Designing a minibinder against a flavin reductase-like protein

This site on a flavin reductase-like domain-containing protein from Bacillota poses a mixed chemical problem. Aromatic rings lie beside charged side chains and exposed backbone, so a binder must cover greasy surface without leaving polar groups buried and unpaired. The starting binder has 63 residues in three helices. Every structure and binding outcome here is computed, not measured.

Target sequence: MEKTRVDFSKMYYGFPVFLVSFYDEKGVPNITTISSSYSLMDMVALGFGRKGFAINEIKKVKDFVINIPNRTMMEEIDFCGFASGRNVNKFEALNLTPVKSEVVNAPIINECLVAIECSLTDVIENDEYPHITNILAKIKGRCVAKELLDEEGHLIYESLDPVLYVGDSAKRAYRYTEKRTKNFSKAFLK

Starting binder: ITEKDLKIIEKRVDEGIAFGKSHGMNKEQIEDGIEKYFNNEAAPFKDDEELERVYKRLTKRID

The two are predicted to dock like this:
Amino acid sequence: MEKTRVDFSKMYYGFPVFLVSFYDEKGVPNITTISSSYSLMDMVALGFGRKGFAINEIKKVKDFVINIPNRTMMEEIDFCGFASGRNVNKFEALNLTPVKSEVVNAPIINECLVAIECSLTDVIENDEYPHITNILAKIKGRCVAKELLDEEGHLIYESLDPVLYVGDSAKRAYRYTEKRTKNFSKAFLK
Amino acid sequence: ITEKDLKIIEKRVDEGIAFGKSHGMNKEQIEDGIEKYFNNEAAPFKDDEELERVYKRLTKRID
């Protein structure tokens, strides 16, 4: 396959979009949209713009929830990505329902089908990338809506409908997964 | 900042202003959203002084 070199300053190639919820230092619930993450076992890594309201509150309060939206929540995704929690209560603005977590001091977004309850463990800031903060967090619990589980307690793949962020430095789009499962894992064991 | 990158930023700022207004945001709330965008898209700017100057120029479009 022939390739060409490009000068994109950034590229998104299908990063899952999350709504991250937390109580700020004053105990007020808020949300931000995140699209830079990965997870291994009970560890999650997230990337933030360093000056953002959410990351600077999370550094203080430590606890947060990763909520997984679906394609029906595009307005919430865009709003929480644009608005600053510094002067907007996003639960109130979007008529979303904060639910207290039993395992971390952070709210769950009731309208999302998946909640991953996290506690900050490490802040990673590098002078080469002065506008970025990376964090590591421990997953303290996972909650999923009952409709995501079959009668044997396994995920129903088609019901987990993640939103993917795709694009380059100029143009970005949200993409969805195909509803039909065509290929099952056969040999990849990790 | 290049003229190409400035055009991209201008378009995104105008989209952000329209988005904020359609959601009933006041001027300060829209300015904070635009600032969040600028802080996440700092790479095209030579330094923070250039970023701040362009930010202030483009946020005048809110009125």
């Amino acid at each position: 396959m022939e390739k060409t070199r490009v000068d994109f300053s950034k590229m998104y190639y299908g990063f899952p979009v999350f709504l991250v919820s937390f109580y700020d230092e004053k105990g007020v619930p808020n949300i931000t949209t995140i699209s830079s993450s990965y997870s291994l076992m009970d560890m999650v890594a997230l990337g933030f713009g360093r000056k953002g309201f959410a990351i600077n509150e999370i550094k203080k309060v430590k606890d947060f929830v990763i909520n997984i939206p679906n394609r029906t929540m595009m307005e919430e995704i865009d709003f929480c990505g644009f608005a600053s929690g510094r002067n907007v209560n996003k639960f109130e603005a979007l008529n979303l329902t904060p639910v207290k977590s039993e395992v971390v001091n952070a709210p769950i977004i009731n309208e999302c089908l998946v909640a991953i309850e996290c506690s900050l463990t490490d802040v990673i800031e590098n002078d080469e990338y002065p506008h970025i903060t990376n964090i590591l967090a421990k997953i303290k619990g996972r909650c999923v809506a009952k409709e995501l589980l079959d009668e044997e307690g396994h995920l129903i793949y088609e019901s987990l409908d993640p939103v993917l962020y795709v694009g380059d430095s100029a143009k970005r789009a949200y993409r969805y997964t195909e509803k039909r499962t065509k290929n099952f894992s056969k040999a990849f064991l990790k | 900042i290049t003229e190409k990158d400035l055009k991209i930023i201008e378009k995104r700022v105008d989209e952000g202003i329209a988005f904020g207004k359609s959601h009933g945001m006041n001027k300060e709330q829209i300015e904070d959203g635009i600032e969040k965008y600028f802080n996440n898209e700092a790479a095209p700017f030579k330094d923070d002084e250039e970023l701040e100057r362009v930010y202030k120029r483009l946020t005048k479009r809110i009125d």

The first design introduces Met25Trp and Lys36Phe. The binder's loop residue Met25 rests against target Phe79, Phe82 and Ala83, while Lys36, in its second helix, hydrogen-bonds to the backbone of target Cys80, Gly81 and Ala83. When both mutations are introduced, the predicted complex is far weaker, and the start remains the working design. No reliable binding arrangement emerges. Phenylalanine cannot supply lysine's hydrogen bonds, and tryptophan may crowd the loop.

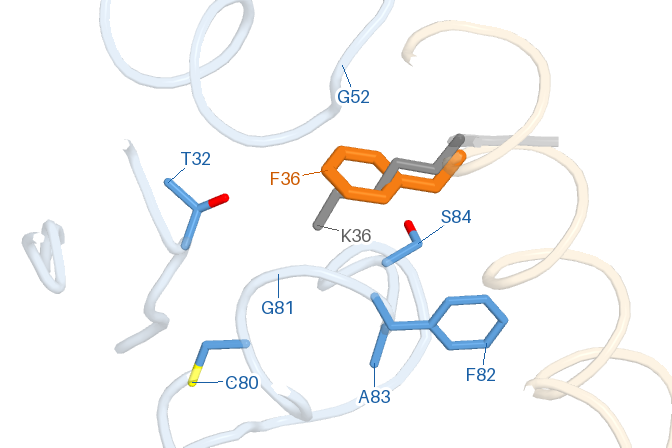
Binder Lys36Phe near target Cys80, Gly81 and Ala83, with the old side chain gray, the new one orange and target residues blue. Only one of the repeated predictions is pictured each time, with dashes for its possible hydrogen bonds; only those that persist from model to model count as bonds in the text.

Next come Met25Leu, at the same loop position facing the target's phenylalanines, and Ala43Asp, at a second-helix position with no lasting contact. Carrying both, the binder is predicted to bind more strongly and becomes the working design. Leu25 still touches both rings, while Asp43 hydrogen-bonds to target Ser9 and forms a salt bridge with target Lys10. These polar contacts plausibly explain the gain, though neither mutation is tested alone.

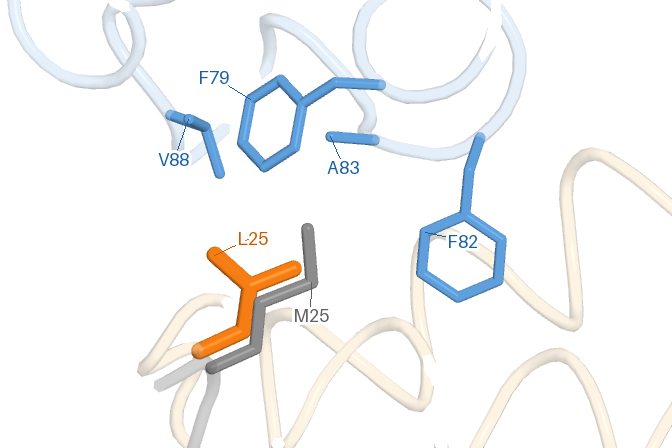
Binder Met25Leu beside target Phe79, Phe82, Ala83 and Val88.

Asp32Glu, Gly33Asp and Lys36Gln all alter the second helix. Asp32 pairs with target Arg86 and Asn87, Gly33 grazes target Phe82, and Lys36 holds the target backbone. Together, the changes sharply decrease predicted affinity and are dropped. The binder has no dependable placement, so explanations are tentative: glutamine has less reach than lysine and no charge, and Asp33 may push a charge against hydrophobic surface.

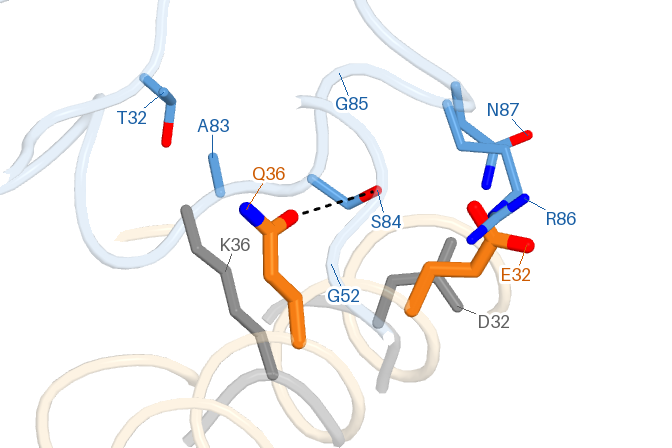
Binder Lys36Gln and Asp32Glu near target Ala83, Arg86 and Asn87.

Glu31Lys and Tyr37Thr replace second-helix residues that have no steady partner on the target. The pair is a predicted gain for binding and joins the working design. Thr37 only brushes target Phe82 and Lys31 stays free, but binder Ile8 and Lys36 gain packing against target Ala170 and Gly81, respectively. The binder may seat better, though the mutated residues' own contacts explain little.

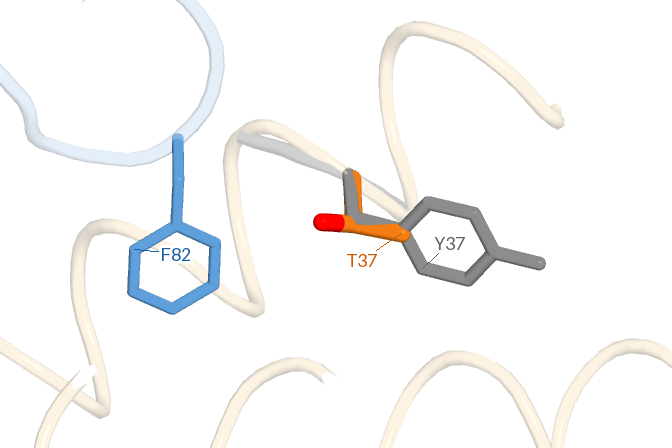
Binder Tyr37Thr beside target Phe82.

Lys11Arg and Ser22Lys change first-helix residues that likewise lack steady contacts. With them applied, binding is expected to be reduced, and neither is kept. Arg11 grazes target Ala170, and binder Asp43 loses its packing against target Ser9. These small shifts offer no clear cause.

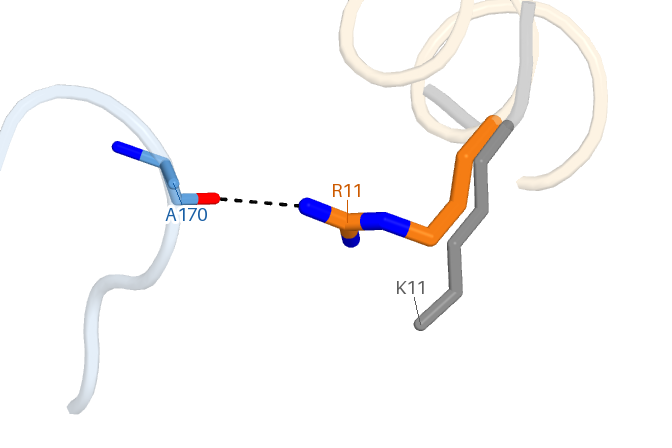
Binder Lys11Arg beside target Ala170.

Another design repeats Lys11Arg and Ser22Lys and adds Ile62Val, at a noncontacting position in the third helix. In the prediction, this trio seems to hurt binding and is set aside. Arg11 now hydrogen-bonds to the backbone of target Ala170, and Lys22 just reaches target Glu75. However, binder Asp43 and Asp48 lose hydrogen bonds to target Ser9 and His131, so the new bond may come at a cost elsewhere.

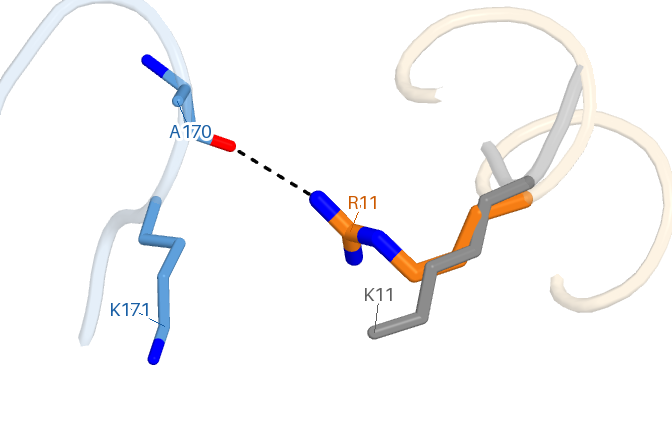
Binder Lys11Arg near target Ala170 and Lys171.

His23Glu, Lys36Arg and Asn40Glu follow. In the binder's first helix, His23 hydrogen-bonds to target Glu75 and leans on target Phe79. Lys36 holds the target backbone, and Asn40 bonds through its own backbone to target Lys10. When these mutations are introduced, the modelled complex is far weaker, so the working design stands. Arg36 and Glu40 preserve those bonds, and Arg36 adds one to target Thr32. Glu23, however, trades its hydrogen bond for a like charge beside target Glu75, making repulsion a likely contributor.

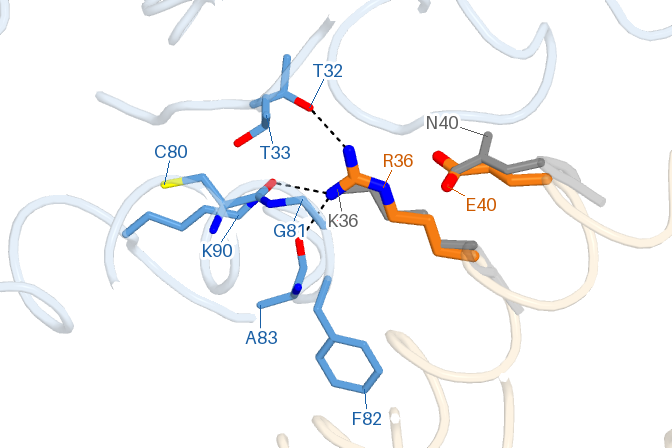
Binder Lys36Arg and Asn40Glu, with target Thr32, Cys80, Gly81, Ala83 and Lys90.

His23Tyr and Leu25Phe enlarge two binder residues that share target Phe79. Carrying them, the binder is predicted to interact far more weakly than the working design, which is retained. Tyr23 still bonds to target Glu75, and Phe25 adds target Ala83, but binder Asp43 lets go of target Ser9. The local contacts do not explain the loss, although larger rings might shift the whole binder.

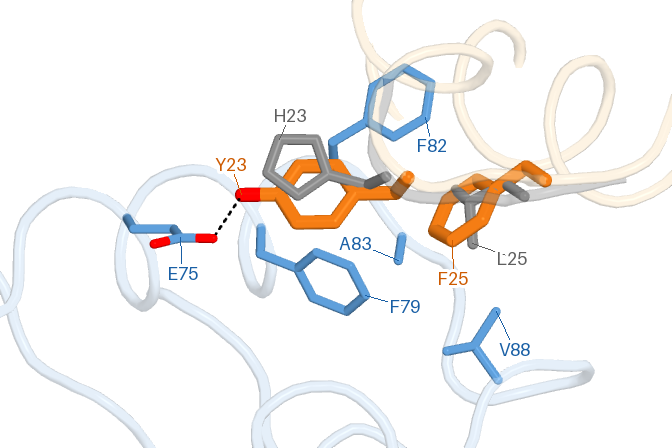
Binder Leu25Phe and His23Tyr near target Glu75, Phe79, Phe82 and Ala83.

Phe19Leu, Pro44Leu and Arg57Glu place one mutation in each helix. Phe19 lies against target Asp78, Phe79 and Phe82, while the other two make no steady contact. These changes increase the binder's predicted affinity and are carried forward. Leu19 gives up target Phe82, which binder Ile34 now covers, and binder Leu25 moves from that ring to target Val88. Leu44 skims target Ser9. Repacking may help, as may removing a helical proline, but their effects cannot be separated.

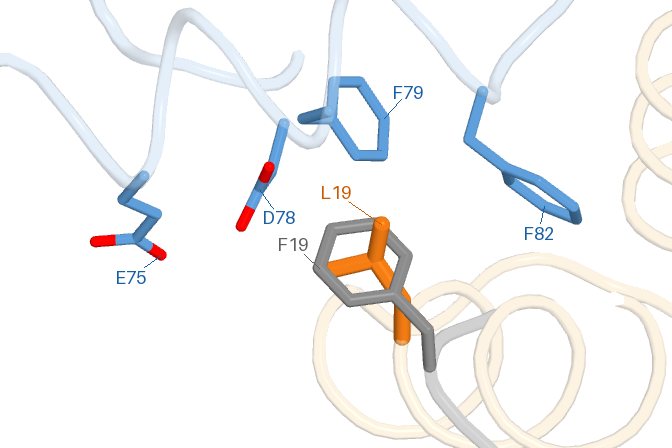
Binder Phe19Leu beside target Asp78, Phe79 and Phe82.

The next pair is Leu25Val and Glu28Phe. Binder Leu25 now sits on target Phe79 and Val88, while Glu28 lightly touches target Asn87. The pair is a predicted loss for binding and is not kept. Val25 retains both partners, Phe28 finds none, and binder Lys36 loses packing against target Gly81. The shorter valine may fill its space less well.

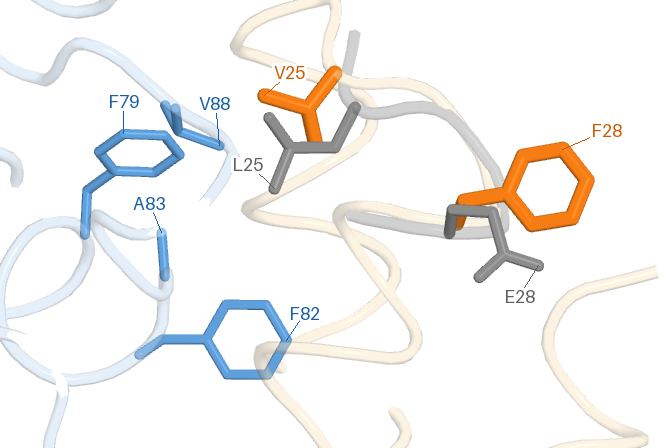
Binder Leu25Val and Glu28Phe, with target Phe79, Phe82 and Val88.

Ile8Leu alters the binder's contact with target Ala170, and Gly33Trp replaces the glycine next to target Phe82. With both applied, computed binding is greatly reduced, and both are discarded. Leu8 keeps its partner, and Trp33 reaches target Phe79, Ala83, Ser84, Asn87 and Val88. Yet binder Leu19 and His23 lose target Asp78 and Glu75, suggesting that the indole wedges the first helix away.

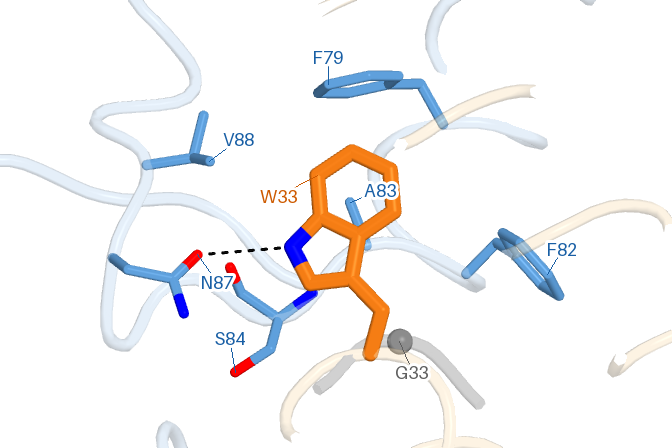
Binder Gly33Trp among target Phe79, Ala83, Ser84, Asn87 and Val88.

Ile8Thr revisits the contact with target Ala170, alongside Asp48Thr in the third helix, where aspartate grazes target His131. This pair seems about neutral for predicted binding, and the working design is unchanged. Thr8 keeps its contact and Thr48 has none, suggesting some tolerance at both positions.

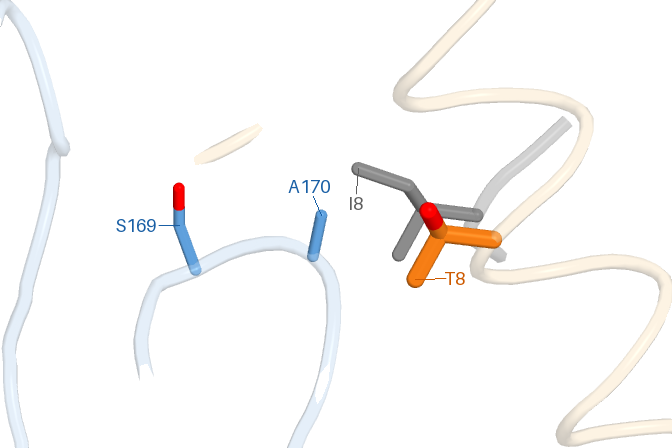
Binder Ile8Thr beside target Ser169 and Ala170.

Gly16Leu and Lys36Ile replace a first-helix glycine near target Phe82 and the lysine that holds the target backbone. When they are introduced, the predicted complex is much weaker, and neither is retained. Leu16 settles against target Phe82, and binder Arg12 gains a salt bridge to target Asp78, but Ile36 merely brushes target Lys51 and Gly52. Losing the backbone hydrogen bonds probably outweighs those additions.

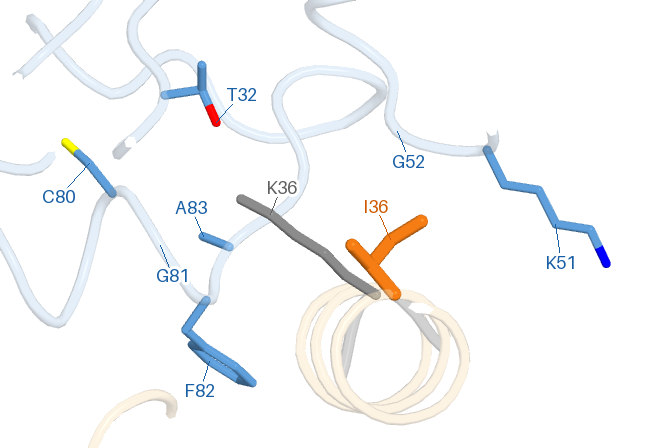
Binder Lys36Ile, with target Lys51, Gly52, Cys80, Gly81 and Ala83.

Leu19Phe, Lys36Asp and Ala42Lys come together. Binder Leu19 touches target Asp78 and Phe79, Lys36 makes its backbone bonds, and Ala42 rests on target His131. Carrying all three, the binder forms a far weaker modelled interaction, so they are dropped. Phe19 regains target Phe82, but Asp36 cannot donate hydrogen bonds to backbone carbonyls, and Lys42 brings positive charge near target Lys51. Both charge changes plausibly contribute.

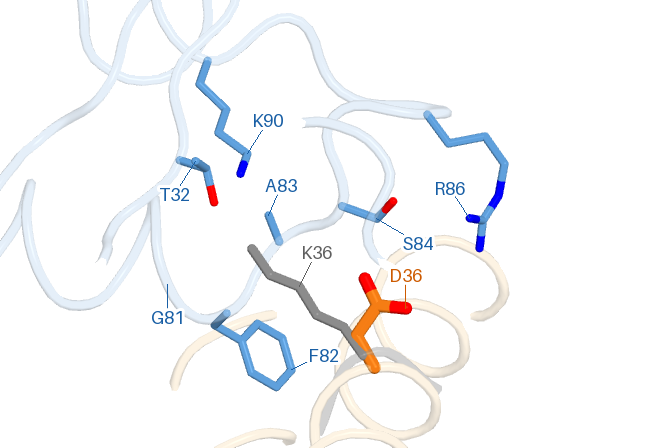
Binder Lys36Asp near target Gly81, Ala83, Ser84, Arg86 and Lys90.

His23Lys and Gln29Tyr change the binder's partner for target Glu75 and a second-helix glutamine that touches target Val88 and bonds to the backbone of target Asn87. The changes greatly decrease predicted affinity and are not adopted. Lys23 makes no steady contact despite its complementary charge. Tyr29 bonds to the backbone of target Phe79 and covers nearby hydrophobic surface, but binder Leu19, Leu25 and Asp32 each lose a contact while the latter two gain others. The ring may displace its neighbors.

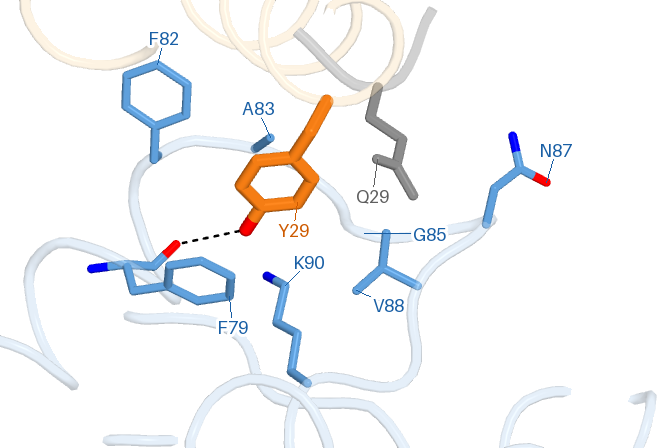
Binder Gln29Tyr among target Phe79, Phe82, Ala83, Asn87 and Val88.

The best design overall carries Phe19Leu, Met25Leu, Glu31Lys, Tyr37Thr, Ala43Asp, Pro44Leu and Arg57Glu. It is predicted to bind far better than the start, with a confidently modelled interface.

Final binder: ITEKDLKIIEKRVDEGIALGKSHGLNKEQIKDGIEKTFNNEADLFKDDEELERVYKELTKRID

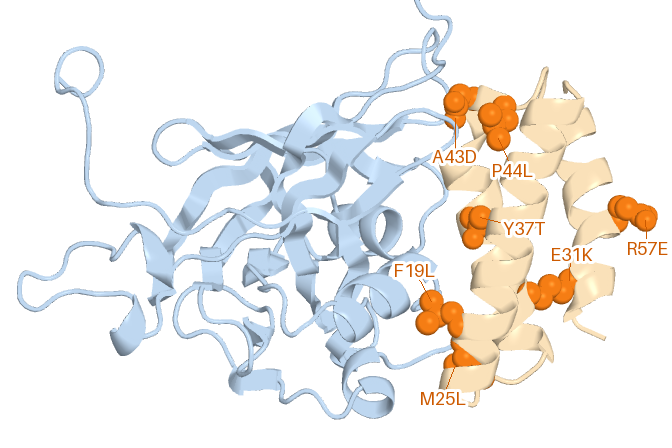
The whole final complex, with the target pale blue, the binder pale orange and side chains that differ from the start as orange spheres.

The predictions favor moderately sized aliphatic side chains, binder Leu19, Leu25 and Ile34, over target Phe79, Phe82 and Val88. Around that patch they favor closely fitted polar residues: His23 for target Glu75, Gln29 and Asp32 for the target loop containing Arg86 and Asn87, and Lys36 for the backbone of target Cys80, Gly81 and Ala83. Binder Glu41 and Asp43 supply acids for target Lys10, also reaching target Arg172 and Ser9, respectively.

Every design replacing binder His23, Gly33 or Lys36 fares far worse in prediction, though always with other mutations present. The predictions therefore favor keeping these residues, avoiding large rings at binder positions 25, 29 and 33, and adding no like charges beside target Glu75 or Lys51.